Mutations in a nanobody designed against a helix-turn-helix protein

The target was a helix-turn-helix domain-containing protein from Eubacteriales.

Target sequence: MNDRIKELRSALGMNQTEFGKQIGIKQTTVAGYENGTRAPSDAVVLSICREFHVSEAWLRDGIEPMYVAMDDSDELNRIFEEIGASDDELIKAAIRVYWRLDEREKAAIGKLTSDLVAELDKKKNPGE

Starting nanobody, numbered sequentially along the chain: EVQLVESGGGLVQAGGSLRLSCVASGIPIGRDTLAWYRQPPGNERDWVATILGRRQWYADSVKGRFTVSRDNAKNTLYLQMNSLEPEDTATYYCWDQENKIWGQGTLVTVSS

The predicted pose of the binder on its target:
Amino acid sequence: MNDRIKELRSALGMNQTEFGKQIGIKQTTVAGYENGTRAPSDAVVLSICREFHVSEAWLRDGIEPMYVAMDDSDELNRIFEEIGASDDELIKAAIRVYWRLDEREKAAIGKLTSDLVAELDKKKNPGE
Amino acid sequence: EVQLVESGGGLVQAGGSLRLSCVASGIPIGRDTLAWYRQPPGNERDWVATILGRRQWYADSVKGRFTVSRDNAKNTLYLQMNSLEPEDTATYYCWDQENKIWGQGTLVTVSS
């Protein structure tokens, strides 16, 4: 693990001081992790993974890949930030209206969506 | 023939703004770990900012003033520098981690 912490820091171009600042720890603590005189706690491991988007399996055990791919959750958060910063009031209104629906109303939309997809598939394959 | 070429440096008054560009040729940079460093006169090269995917990290000295970005269509890395201070005077370099290459640098001078 100590070699991979150094590998991550070097890959990001940071010295030990700047790396530690990103996760709220001192330079001397980072140095201790990298030279093996100090073992990171589970909390520190998770902080590194969260801040730098590295795989816990890679950091702990060297299992490739090093970086976690952007998942659907991270993409969704970015899209919401862009929508909020935009002047597209139609999409903002649509999001608000949908989010305020109750479970029955959301279920009805889900049913409509499924039925619409099925109906369009009939059009795509009319001889069935 | 892989190259990084910085541009956009120059003389600017304190409080002013500059945008640096780093154009890559011979490699696509869109998935690479890219960074800006700066070397003040007579000093060592210091880390400024790193971009990987949609994530960005900044040195404390530039946080809130500098923004790193990338335009994959133009194969170009940018550094937007606002609220410049005389301490920002340096030669600025771009760096690609995966290819282990540096640009030649562009000089930024901030006058008081």
């Amino acid at each position: 693990m100590n070699d991979r912490i150094k590998e991550l820091r070097s890959a990001l171009g940071m010295n030990q001081t700047e790396f530690g600042k990103q996760i709220g720890i001192k330079q001397t603590t980072v140095a201790g992790y990298e030279n093996g005189t100090r073992a990171p706690s589970d909390a520190v491991v998770l902080s590194i993974c969260r801040e730098f988007h590295v795989s816990e399996a890679w950091l702990r055990d060297g299992i490739e890949p090093m970086y976690v791919a952007m998942d659907d959750s991270d993409e969704l958060n970015r899209i919401f930030e862009e929508i909020g910063a935009s002047d597209d009031e139609l999409i903002k209104a649509a999001i608000r209206v949908y989010w305020r629906l109750d479970e029955r109303e959301k279920a009805a939309i889900g049913k409509l969506t499924s039925d619409l997809v099925a109906e369009l598939d009939k059009k795509k394959n009319p001889g069935e | 023939e892989v190259q990084l070429v910085e541009s956009g440096g120059g003389l600017v008054q304190a409080g002013g703004s500059l945008r640096l560009s780093c154009v890559a040729s011979g490699i696509p940079i869109g998935r690479d770990t890219l960074a800006w460093y700066r070397q003040p006169p007579g000093n060592e090269r210091d880390w400024v900012a790193t971009i990987l995917g949609r994530r960005q990290w900044y040195a404390d000295s530039v946080k809130g003033r500098f923004t790193v970005s990338r335009d994959n269509a133009k194969n170009t890395l940018y550094l937007q520098m606002n609220s410049l201070e005389p301490e920002d005077t340096a030669t600025y370099y771009c760096w690609d981690q995966e290819n282990k290459i540096w640009g030649q640098g562009t000089l930024v001078t901030v006058s008081s």

All structures and outcomes were computed, and none was measured in an experiment.

The T50D variant was predicted to bind much worse than the starting nanobody. In CDR2, T50 had rested against the target's L12 and hydrogen-bonded to its backbone. No reliable pose emerged with aspartate, possibly because it brought a charge beside a leucine and lacked a hydroxyl to donate that bond.

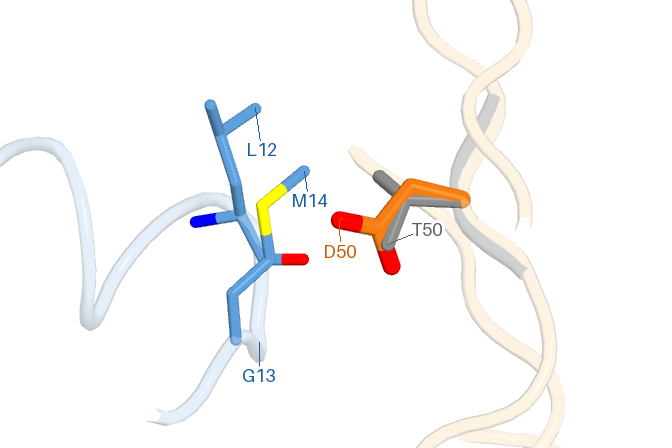
T50D near target L12, G13 and M14, with the old side chain gray, the new one orange and target residues blue. Dashes in these pictures mark polar contacts in a single prediction; the text follows the consensus of the predictions, so the two can differ.

R55Y/Q97N was predicted to bind better and became the parent sequence. In CDR2, R55 had touched and hydrogen-bonded to target H53. Tyrosine gave up the bond but lay against both H53 and M70, which may suit an aromatic ring. In CDR3, N97 kept glutamine's contact with target A11. The nanobody's W95 also reached A11, while W57 traded packing on target E51 for H53. Neither mutation could be credited alone.

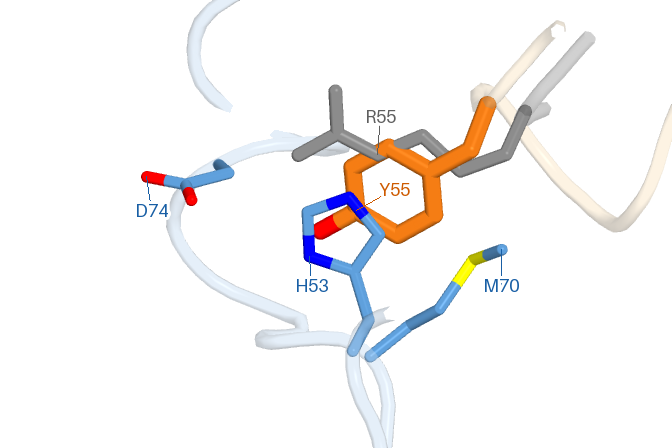
R55Y with target H53, M70 and D74.

With T33I, the nanobody was predicted to bind worse than the parent sequence. This CDR1 threonine had touched target L12, whereas isoleucine met A11 and Y67. The nanobody lost the contact between W95 and A11 and the hydrogen bond from its Y58 backbone to target Q22, suggesting that the extra bulk disturbed the fit elsewhere.

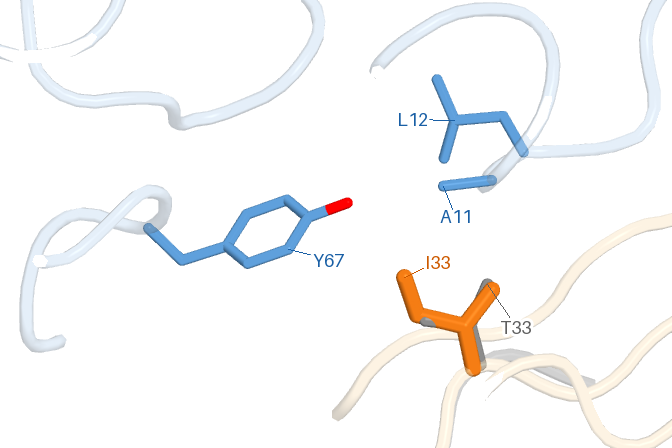
T33I with target A11, L12 and Y67.

T50Y/Y55H was predicted to bind much worse. The model could not place this variant with confidence, so its contacts were unknown. A tyrosine may have been too large for threonine's place against the target's L12, although replacing the ring that had covered H53 and M70 could also have contributed.

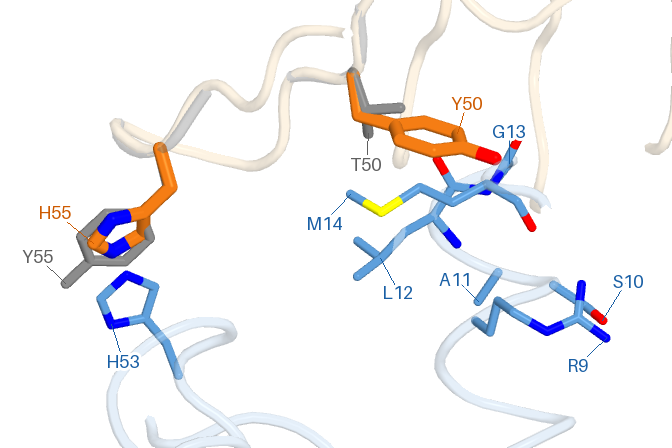
T50Y/Y55H with target residues R9 through M14 and H53.

Predicted binding was also much worse for T50I/Y55Q, which had no dependable pose. Isoleucine is branched like threonine but cannot make a side-chain hydrogen bond to the backbone of target L12. Glutamine removed the aromatic surface beside target H53 and M70. Either loss might have mattered.

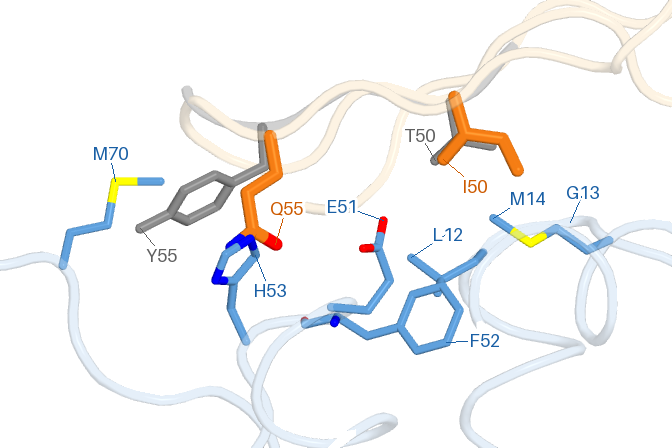
T50I/Y55Q with target L12, G13, M14, H53 and M70.

The T33Y/Y55N variant was predicted to bind worse. Where T33 had touched L12, tyrosine reached target L8, A11, L12 and M66 and hydrogen-bonded to the F52 backbone. N55 bonded to target H53 but no longer met M70. The pose shifted, bringing the nanobody's D32 against target Y67 while breaking the links from W57 to the E51 backbone, Y58 to Q22 and W95 to A11. The new contacts apparently did not make up for those displaced.

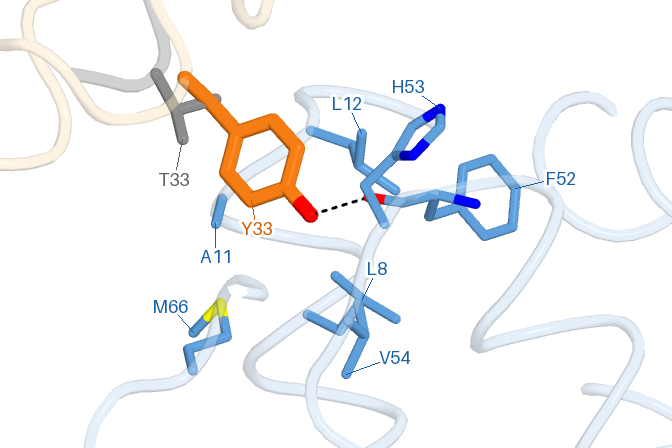
T33Y with target L8, A11, L12, F52 and M66.

K100D was predicted to bind much worse. K100, in CDR3, had made no consistent contact with the target, and the variant gave no reliable pose, so the contacts did not explain the result. Reversing the charge might have affected the loop's conformation or longer-range electrostatics.

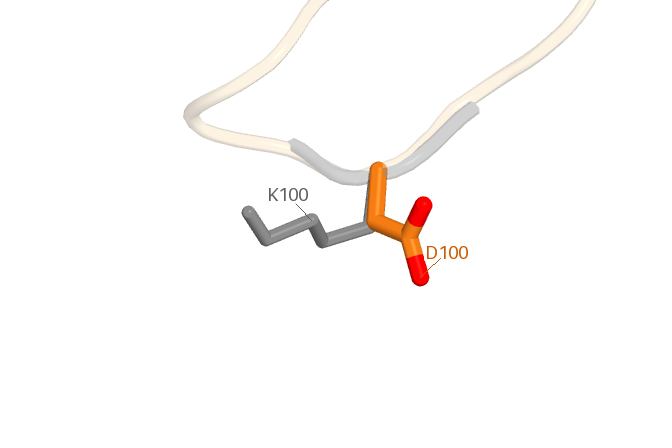
K100D, with no target residue near enough to be drawn.

L52R was predicted to bind better, and it was carried forward in the parent sequence alongside R55Y/Q97N. The CDR2 leucine had leaned on target Y67. Arginine kept that contact and added a hydrogen bond to the backbone of target F52, probably because it combines a long aliphatic stem with a donor at the tip. The gain came despite lost packing of the nanobody's T33 on L12, Y55 on M70 and W57 on Q22.

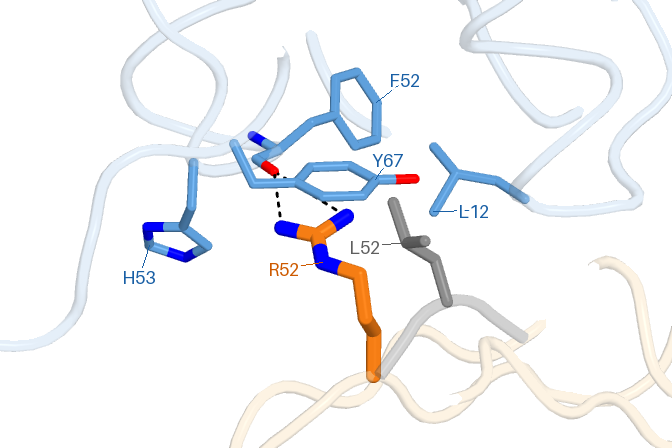
L52R with target L12, F52, H53 and Y67.

For W57L/N97W, the prediction was much worse binding than the new parent sequence. In CDR2, W57 had covered target L12, M14 and F52 and hydrogen-bonded to E51, including its backbone. Leucine offers less surface and no side-chain donor. No trustworthy pose was found, and crowding by the new tryptophan near target A11 was an equally possible cause.

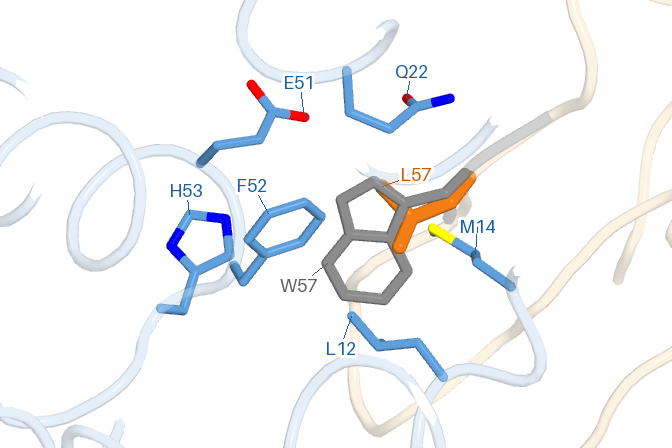
W57L with target L12, M14, Q22, E51, F52 and H53.

G53N/Y55M was predicted to bind worse. G53 in CDR2 had only grazed target R78, and asparagine instead rested on M70. M55 retained tyrosine's contact with target H53. These contacts gave no clear reason for the decline, though the loop may have missed glycine's backbone freedom or tyrosine's flat ring.

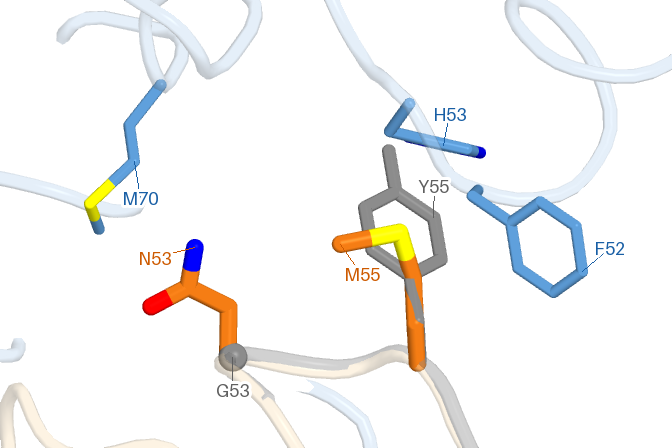
G53N/Y55M with target F52, H53 and M70.

On its own, Y55D was predicted to bind worse. Aspartate still touched target H53 and added a hydrogen bond to it, and the nanobody's W57 regained Q22. This single mutation suggested that an aromatic surface against H53 was worth more than a hydrogen bond from a small, charged side chain, which is costly to strip of water.

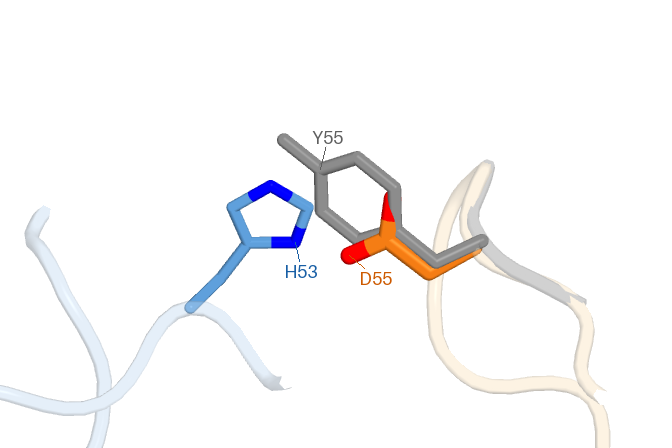
Y55D with target H53.

The T50P/Y55L variant was predicted to bind much worse, and its pose remained uncertain. Proline removed the hydroxyl available to the backbone of target L12 and could have distorted the nanobody's strand. Leucine replaced the ring against target H53 at the same time, so the two effects could not be separated.

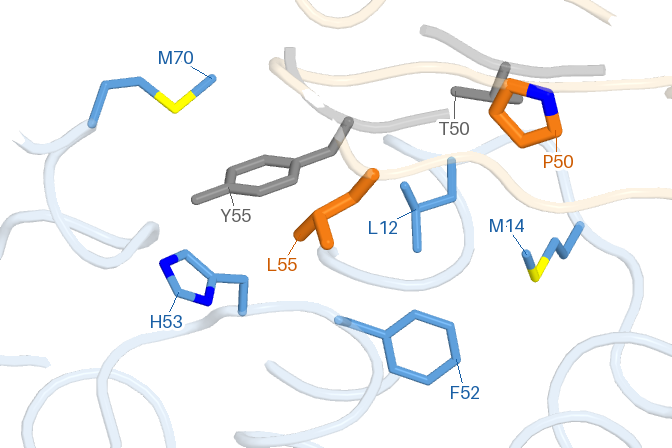
T50P/Y55L with target L12, M14, F52, H53 and M70.

Much worse binding was predicted for R52I/N97L, which also lacked a credible pose. Both mutations exchanged polar side chains for hydrophobic ones. Isoleucine could not supply arginine's bond to the backbone of target F52, and leucine changed the residue facing A11. The missing bond seemed an incomplete explanation, since earlier designs with L52 had docked without it.

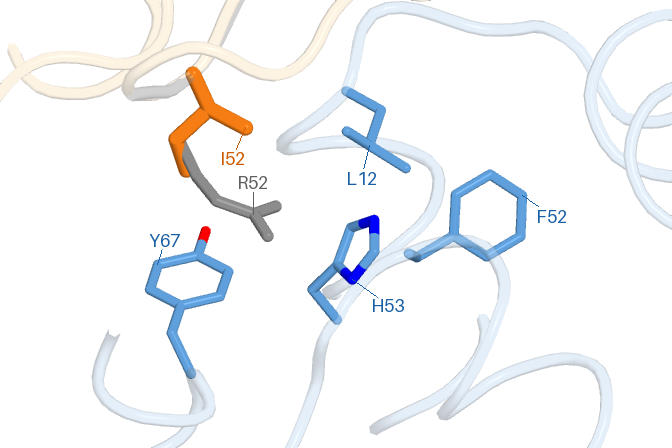
R52I with target L12, F52, H53 and Y67.

G53K/Y55A was predicted to bind much worse. Lysine reached target M70, where glycine had only brushed R78, but alanine scarcely met the H53 that tyrosine had packed against. The nanobody's R52 lost its bond to the F52 backbone, and W95 left A11. Added contacts from W57 to target Q22, E51 and H53 apparently did not compensate.

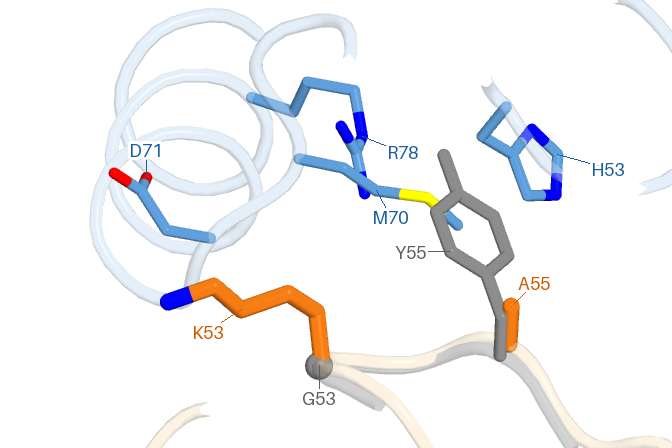
G53K/Y55A with target H53, M70, D71 and R78.

T50S/Y55R was predicted to bind worse. Serine kept the hydrogen bond to the backbone of target L12 but lost threonine's packing there, while R55 touched and bonded to H53. The nanobody's T33 and W47 gained contacts with L12, but W95 lost A11, and D60 came near the like-charged target E18. Unlike the earlier replacements of T50, serine retained a defined pose, consistent with a role for a small hydroxyl side chain.

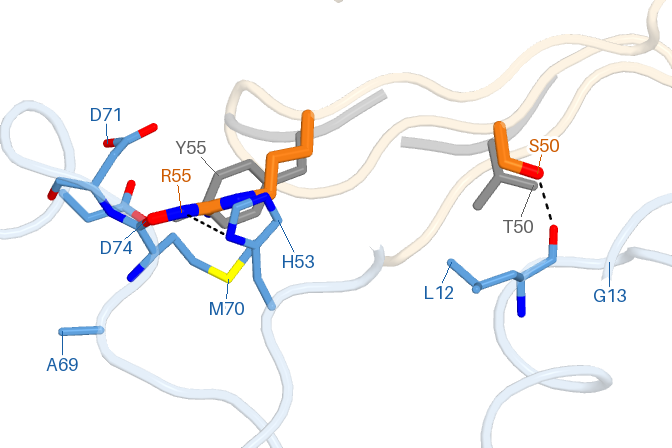
T50S/Y55R with target L12, G13, H53, M70 and D74.

The R52N mutation was predicted to make the nanobody bind worse. Asparagine made no bond to the backbone of target F52 and hardly reached Y67. The nanobody's W57 picked up Q22 and H53, while W95 lost A11. Polarity alone seemed insufficient at this position, where arginine's length probably let it engage both partners.

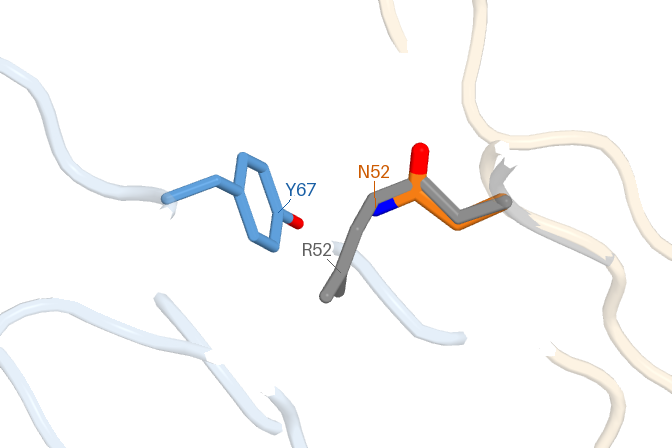
R52N with target Y67.

G53N/Y55R was predicted to bind worse. N53 again lay on target M70, and R55 added a hydrogen bond to the contact with H53. The nanobody's R31 met target R78 and W57 met Q22, but R52 lost its bond to the F52 backbone and W95 lost A11. As with G53K/Y55A, changes to the neighboring residues may have pulled R52 out of position.

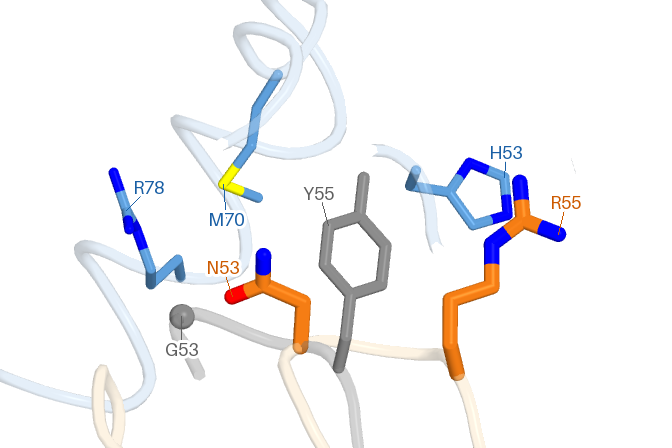
G53N/Y55R with target H53, M70 and R78.

The R52L/R54S variant was predicted to bind worse. Leucine packed against target Y67 and M70 but gave up the bond to the F52 backbone. In CDR2, R54 had formed a salt bridge with target D74, which serine replaced with side-chain and backbone hydrogen bonds. The nanobody's T33 gained L12 and W57 gained H53, while W95 lost A11. The decline agreed with the earlier benefit of L52R, leaving the salt bridge's own contribution unresolved.

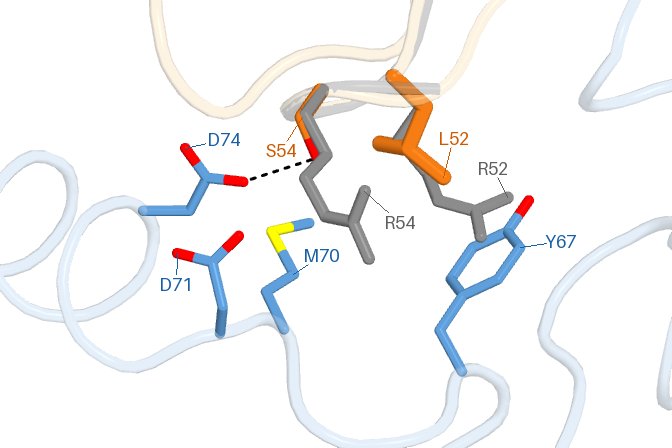
R52L/R54S with target Y67, M70, D71 and D74.

The best design overall carried L52R/R55Y/Q97N. It was predicted to bind much better than the starting nanobody, although its modelled interface was only moderately confident.

Final sequence: EVQLVESGGGLVQAGGSLRLSCVASGIPIGRDTLAWYRQPPGNERDWVATIRGRYQWYADSVKGRFTVSRDNAKNTLYLQMNSLEPEDTATYYCWDNENKIWGQGTLVTVSS

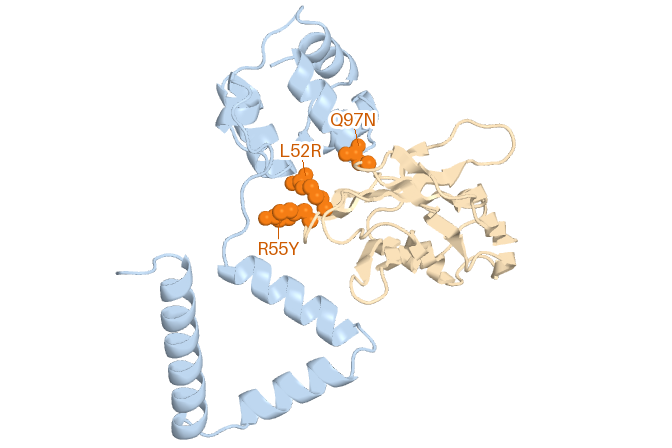
The final complex, with the target pale blue, the nanobody pale orange and side chains that differ from the start shown as orange spheres.

The predictions favored a binder that combined close packing with hydrogen bonds to the target's backbone. Around target A11 to M14, this meant a small hydroxyl side chain at nanobody position 50, preferably threonine, with framework Y37 bonding to the G13 backbone and W47 covering G13, M14 and E18. W95 and N97 lay against A11. W57 spanned target L12, M14 and F52 while bonding to E51, and the Y58 backbone bonded to Q22. These aromatic contacts were features of the model whose individual value was not isolated.

The clearest predicted preferences were for a long hydrogen-bond donor, arginine, at nanobody position 52 to reach the target's F52 backbone and Y67, and for tyrosine at position 55 against H53. R54 offered a complementary charge to target D74, whereas framework R70 remained close to the like-charged target R78.

The predictions argued against a negative charge at nanobody position 50, 55 or 100, a larger residue at 33 and a short polar one at 52. Replacing G53 or W57, or putting a large hydrophobic residue at 50 or 97, also fared poorly, though only in combination with other mutations. Extra contacts often came with worse predicted binding when established ones, such as W95 on target A11, were lost.